# Side-chain replacements in a minibinder against PilT

The target was the twitching motility protein PilT from Salinisphaera, in a sequence that may represent one domain of the protein. Its binding site was a mostly helical surface, bordered by loops, on which nonpolar and charged side chains lay close together.

Target sequence: MIIVDTNVIVAGLITHNPAAPTARLLDAVVSGQVRPLLSAALLDEYRAALLRPKIRKLHGLGEAQIDELLARIVHHAMWREPAASGSSAPDKGDNHLWDMLYAEPAATLVTGDLRLLDTPPFEARVVRVQDYDPDPH

Starting sequence of the 65-residue binder: MEFRLEYFKFFKNLKEEAEFLEELIPEISEEIKISKDSENKEGFEYMLKILEESLEEVLKKIAKQ

Computed backbone of the complex, before any changes:
């Protein structure tokens, strides 16, 4: 089970390198090769970030294309609405990621955010995208 | 991102964008009807809300032309 942080989705979409780890992970979640955990909070965050004007200049897509992309990710996702865990992330806006990790302690959070990487809640797996093993068996 | 551009549909105008959304919405509605996983059904329902709001925005823009 995997949680994909917004910065990984954004990087995967805007990169010019199809072999980049972020690009490969994005393609895997879109195709259903990898099935991510997802919530309304995380999906909203994806949409807001991908539609920021600076980010739109980098990918050249409009709202309808972004919504189709998100629909593809939702199609393969495992939907979760975790209860509030009482734990606080380094940024309050990321508390929903901690809530998800407490609800699904077997999950791995994949992120580029050094603060999340440095301060995982309990013994949660929080890794960079290049360190993610999609077949952990 | 140029290596993915062929996977996306690009529209000449707002009418084409609305038509695309009008085609996608029933596809998501069908996924809700056939979903056996209540948690996955919830995700489709949330995505349907997003798509309906997007269509409403496009139609408002068309009405202002």

All structures were computed, and every statement about binding rests on a prediction of interface quality, not on a measurement.

The binder's first helix and neighboring loops lay against the target around L13 to P18, D27 and L61. Its second and third helices met the target helix running from E63 to H75, and the third also reached A40 to R47 and the loop around W79. Each step made one replacement in the template, meaning the best design so far, and was judged against it.

## Step 1: F8L

With F8L, the design ranked lower than the template. Binder F8, in the loop after the first helix, had rested against target L61 and Q65. Leucine kept L61 and reached E68 and L69, but left Q65, while binder M1 lost its hydrogen bonds to target T15 and H16. The broad aromatic ring may have been better at holding this end of the binder in place. F8 was retained.

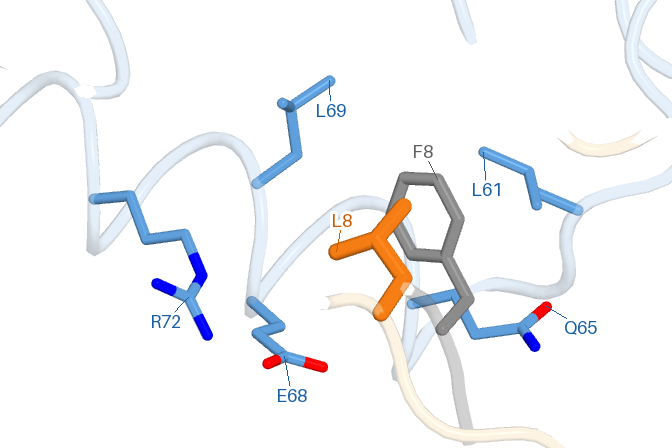
F8L is shown near target L61, Q65, E68, L69 and R72, with the old side chain in gray, the new one in orange and target residues in blue. In every panel, a dashed line is a polar contact in that particular model; only those that persist from model to model count as bonds in the text.

## Step 2: Y46W

Y46W made predicted binding much weaker. On the binder's third helix, Y46 had lain among target A40, L43, D44 and W79 and formed a hydrogen bond to D44. The tryptophan variant could not be placed reliably on the target, so its contacts were unknown. Its larger, fused ring may have been too bulky for this space. The template kept tyrosine.

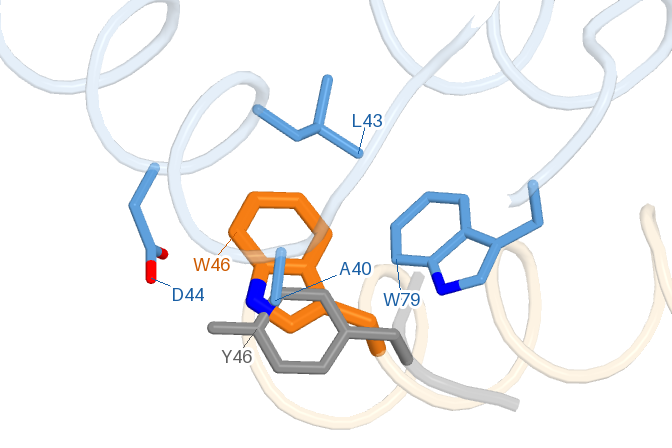
Y46W is shown with target A40, L43, D44 and W79.

## Step 3: K9M

The modelled interface deteriorated sharply with K9M, which was discarded. This binder loop position made a backbone hydrogen bond to target Q65 with either side chain, so the local contact did not explain the result. Farther away, binder M1 lost its hold on target L13, T15 and H16. Removing the lysine's charge may have altered the loop and, through it, the binder's N-terminus.

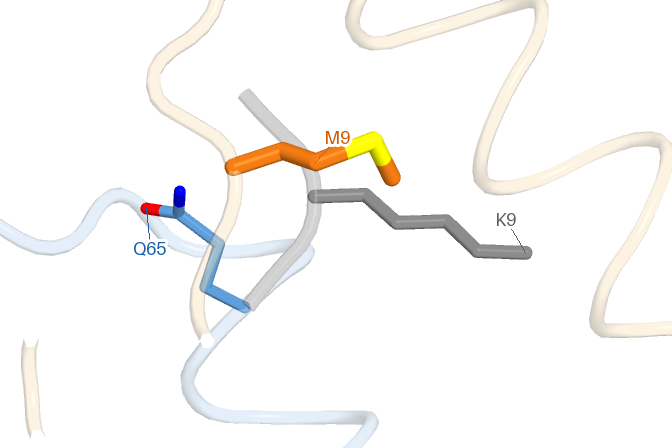
K9M is shown beside target Q65.

## Step 4: E17S

The E17S variant scored far below the template and was set aside. Binder E17, in the second helix, had leaned against target A64, but the serine variant yielded no dependable arrangement of the complex. Serine is short, uncharged and less favorable in helices than glutamate. Any of these differences could have mattered, and the modest original contact did not distinguish among them.

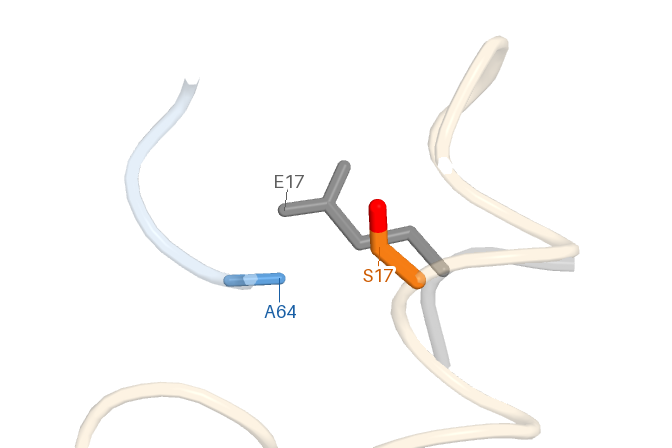
E17S is shown near target A64, with the variant laid onto the earlier design's pose.

## Step 5: E42N

Predicted binding was weaker with E42N. Binder E42, on the third helix, had lain against target W79, with its negative charge close to that of target E81. Asparagine removed this potential repulsion but only grazed W79, and contacts at binder M1 and E2 also slipped. Reaching the tryptophan ring may have been worth more than relieving the like charges. E42 stayed.

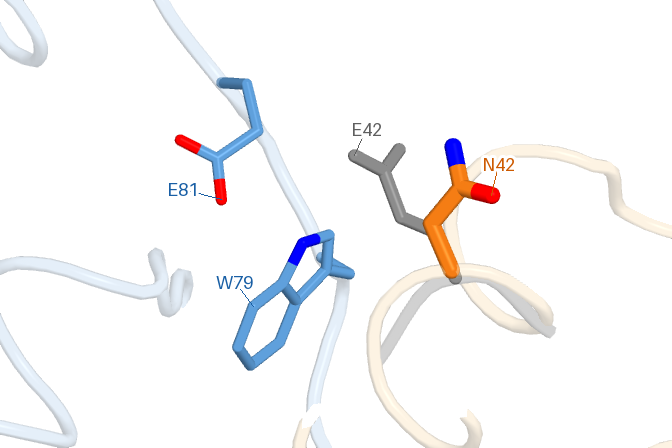
E42N is shown with target W79 and E81.

## Step 6: M47L

M47L ranked far lower, and methionine was kept. From the binder's third helix, M47 had nestled among target D67, L70, A71 and V74. With leucine, the prediction did not settle on a trustworthy binding position. Both residues are hydrophobic, but methionine is unbranched and flexible, and it probably followed this surface in a way that the forked leucine could not.

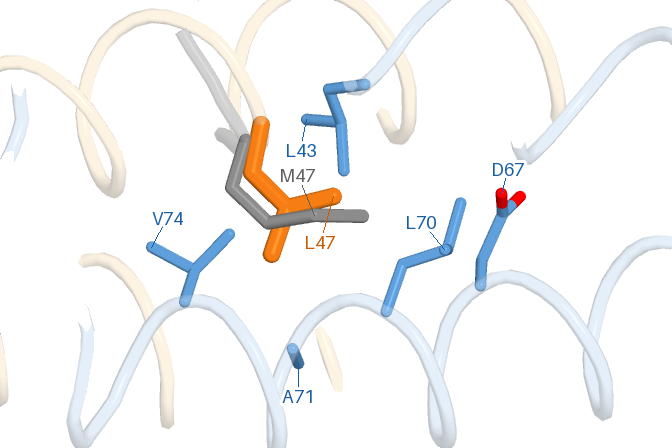
M47L is shown with target L43, D67, L70, A71 and V74.

## Step 7: E57K

With E57K, the modelled interface improved. Binder E57, toward the end of the third helix, had made no consistent contact with the target. Lysine lay along target E63 and formed a salt bridge with it. Reversing the charge apparently turned an idle position into a partner for this acidic side chain. The variant became the template, and K57 was carried forward.

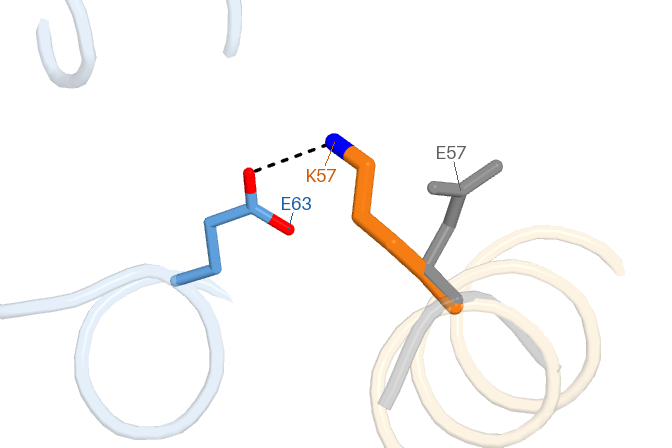
E57K is shown beside target E63.

## Step 8: E17A

E17A scored far below the new template and was not adopted. Alanine scarcely reached target A64, which the glutamate had contacted, and binder M1 and F10 both lost contact with target L61. Because alanine favors helices, poor helix formation could not readily explain both this result and that of E17S. The length or charge of glutamate was the likelier requirement, perhaps partly for the binder's own structure.

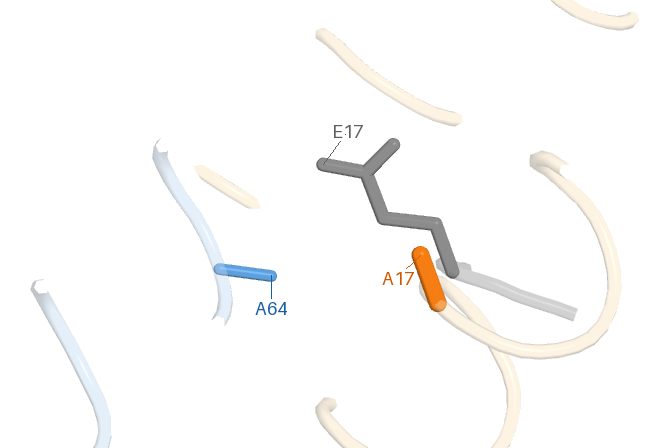
E17A is shown beside target A64.

## Step 9: F8I

Under F8I, predicted binding weakened. Isoleucine in the binder loop kept the contact with target Q65 but gave up L61, and binder M1 came away from target L13, H59 and L61. Leucine had kept the opposite partner in step 1. The phenylalanine ring seemed able to span L61 and Q65 together, as neither smaller, branched side chain had done. The template was unchanged.

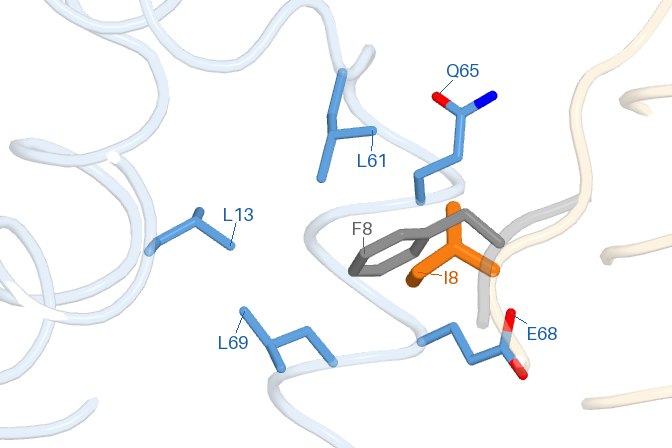
F8I is shown with target L13, L61, Q65, E68 and L69.

## Step 10: F10V

A large drop in rank followed F10V, so F10 remained. This binder loop residue had covered target L61, whereas valine merely brushed Q65. Binder M1 also lost target L13 and L61, and binder F3 lost target H16. Valine was probably too short to help bury L61, which the binder's M1, F8 and F10 had enclosed together.

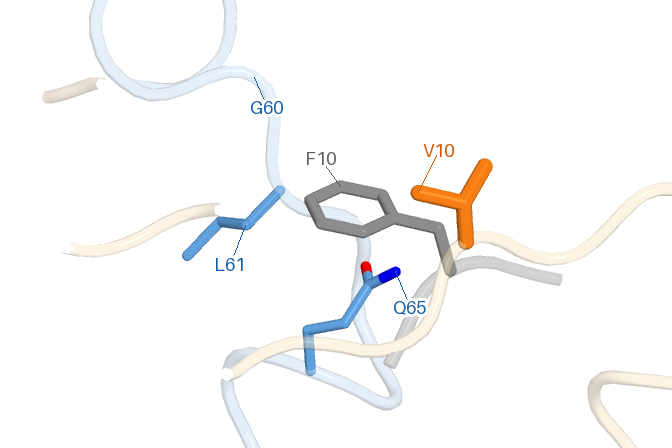
F10V is shown with target G60, L61 and Q65.

## Step 11: R4A

R4A left predicted binding much weaker and was rejected. From the binder's first helix, R4 had formed a salt bridge with target D27 and hydrogen bonds to the backbone of target G12 and A23. Alanine made no lasting contact, and neighboring binder residues M1 and F3 lost some of theirs. Arginine's long reach and positively charged, hydrogen-donating tip appeared to anchor this helix.

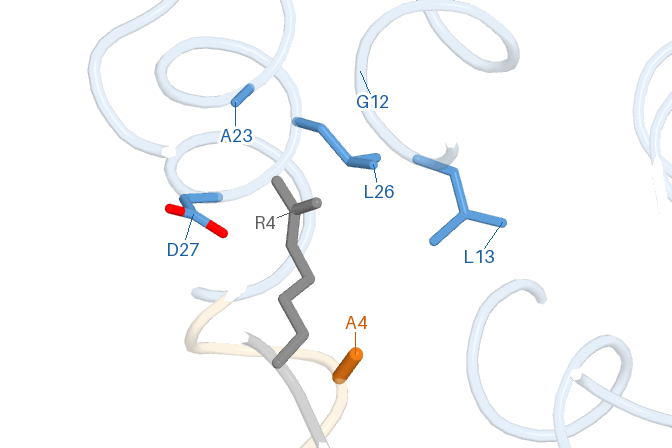
R4A is shown with target G12, L13, A23, L26 and D27.

## Step 12: G43A

The modelled interface deteriorated greatly with G43A. Binder G43, in the third helix, had only skimmed target V74 and W79. Alanine made fuller contact with W79, while binder M1 lost target L61. These changes did not clearly account for so large an effect, although even a methyl group may have crowded a spot where the helix approached the target closely. Glycine was retained.

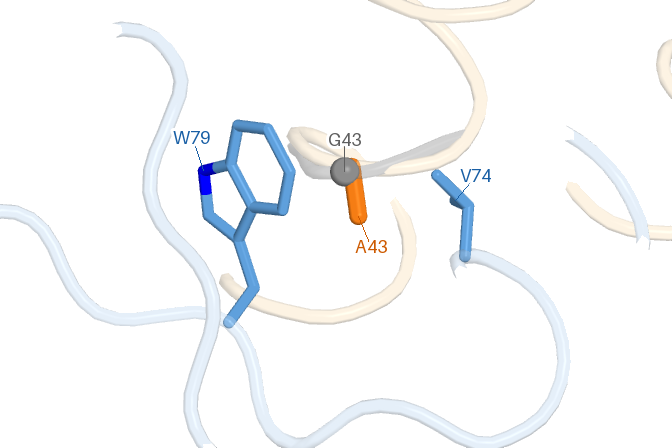
G43A is shown with target V74 and W79.

## Step 13: M1I

M1I ranked about level with the template. The binder's N-terminal methionine had contacted target L13, H59 and L61, with a backbone hydrogen bond to H16. Isoleucine kept L13 and H59, exchanged L61 for I14, and bonded through its backbone to T15 instead. The terminus seemed to accommodate either hydrophobic shape. With no clear gain, M1 stayed.

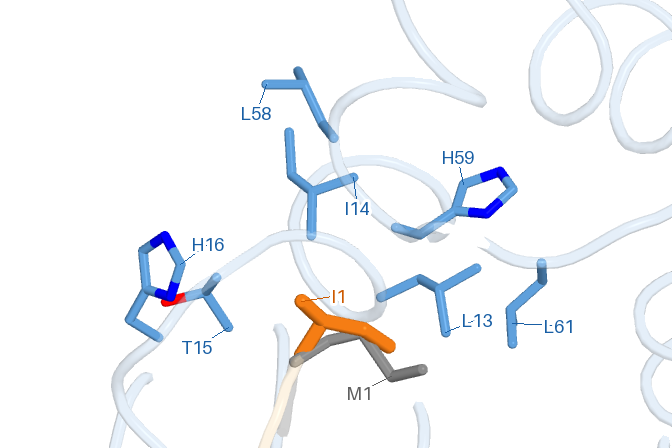
M1I is shown with target L13, I14, T15, H16, L58, H59 and L61.

## Step 14: L51Y

The design carrying L51Y scored far below the template and was dropped. Binder L51, on the third helix, had sat against target D67, but tyrosine met A71 instead. On the second helix, binder F20 lost target A64 and E68, and binder L21 lost A64. This pattern suggested that the larger ring pushed the neighboring helix away from the target.

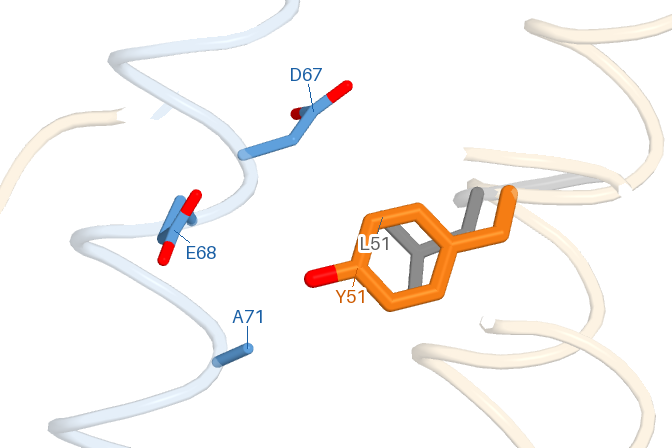
L51Y is shown with target D67, E68 and A71.

## Step 15: F3K

F3K ranked lower and was not kept. In the binder's first helix, F3 had rested on the target loop formed by H16, N17 and P18. Lysine found no stable partner, and binder M1 lost target L61. A flat ring suits histidine and proline surfaces, whereas a flexible, charged side chain probably gained little by leaving the solvent.

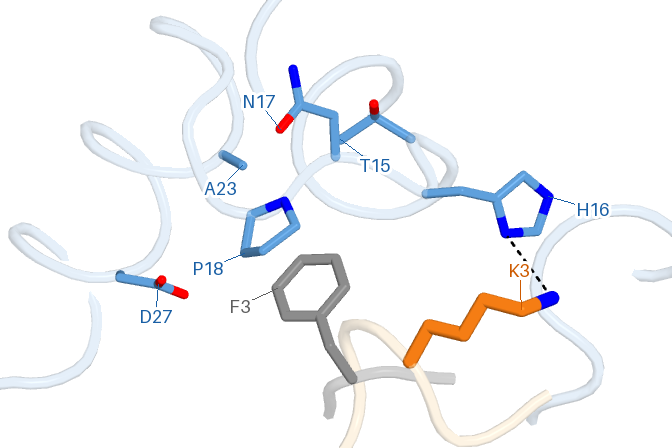
F3K is shown with target T15, H16, N17, P18, A23 and D27.

## Step 16: Y46H

Predicted binding was stronger with Y46H, which joined K57 in the template. Histidine preserved the tyrosine's contacts with target A40 and W79 and its hydrogen bond to D44, though it no longer reached L43. Nearby, binder N40 gained a hydrogen bond to the backbone of target W79. Taken with Y46W, this suggested that a compact polar ring let the third helix settle more favorably against the target.

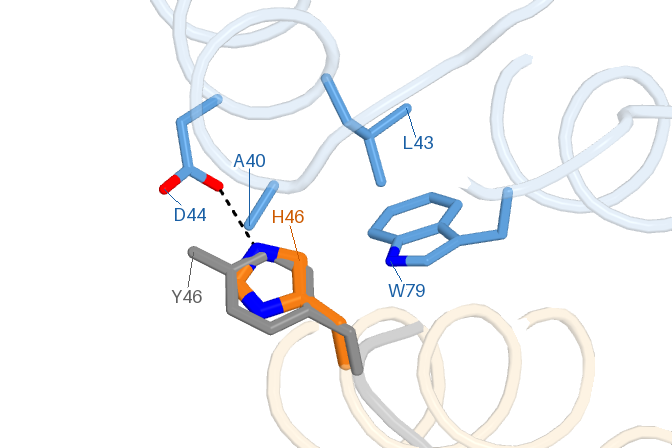
Y46H is shown with target A40, L43, D44 and W79.

## Step 17: F8L

Made in the updated template, F8L again scored below phenylalanine. Binder F8 now contacted target L61, Q65 and L69, and leucine traded Q65 for E68. Binder M1 lost target H59 and its backbone bond to T15, while binder F3 lost target H16. The resemblance to step 1 supported the inference that the ring helped position the N-terminus. F8 was kept.

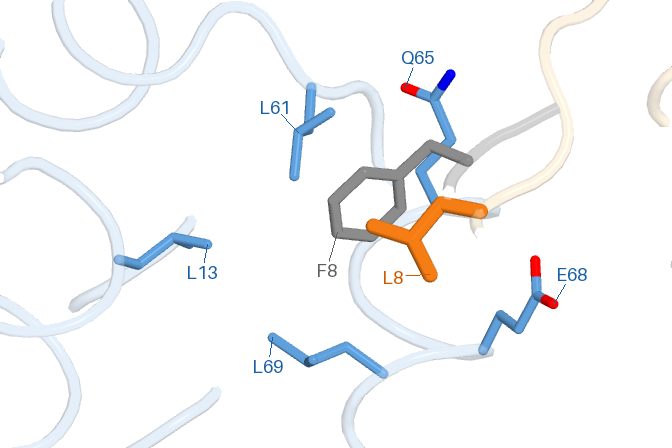
F8L is shown with target L13, L61, Q65, E68 and L69.

## The resulting design

The best design was Y46H + E57K. It ranked far higher than the starting binder, and its interface was predicted with confidence.

Final sequence: MEFRLEYFKFFKNLKEEAEFLEELIPEISEEIKISKDSENKEGFEHMLKILEESLEKVLKKIAKQ

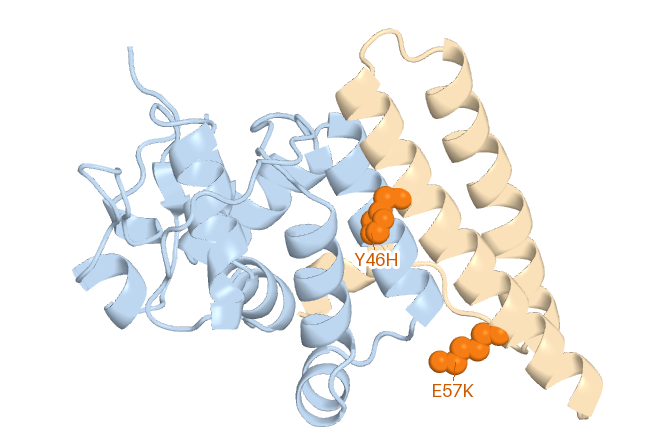
The final complex is shown with the target in pale blue, the binder in pale orange and the side chains that differ from the start as orange spheres.

## What this target wants from a binder

Near the binder's N-terminus, the predictions favored aromatic rings: F3 against target H16 to P18, and F8 and F10 around target L61. They also favored R4, which paired with target D27 and bonded to the nearby backbone. Position 1 accepted methionine or isoleucine. Binder K9 and E17 were best left in place, although their direct contacts did not fully explain why.

Along the third helix, the predictions favored close fit over added bulk. This meant glycine at 43 near target W79, flexible methionine at 47 against target L70, A71 and V74, and leucine at 51 against target D67. Among polar positions, they preferred the longer glutamate at 42 beside target W79, a small hydrogen-bonding histidine ring at 46 facing target D44, and a positive lysine at 57 opposite target E63.

The changes to avoid, according to these predictions, were removing the N-terminal region's contacting phenylalanine rings, losing the charged side chains at 4, 9, 17 or 42, enlarging 43, 46 or 51, and putting branched leucine at 47.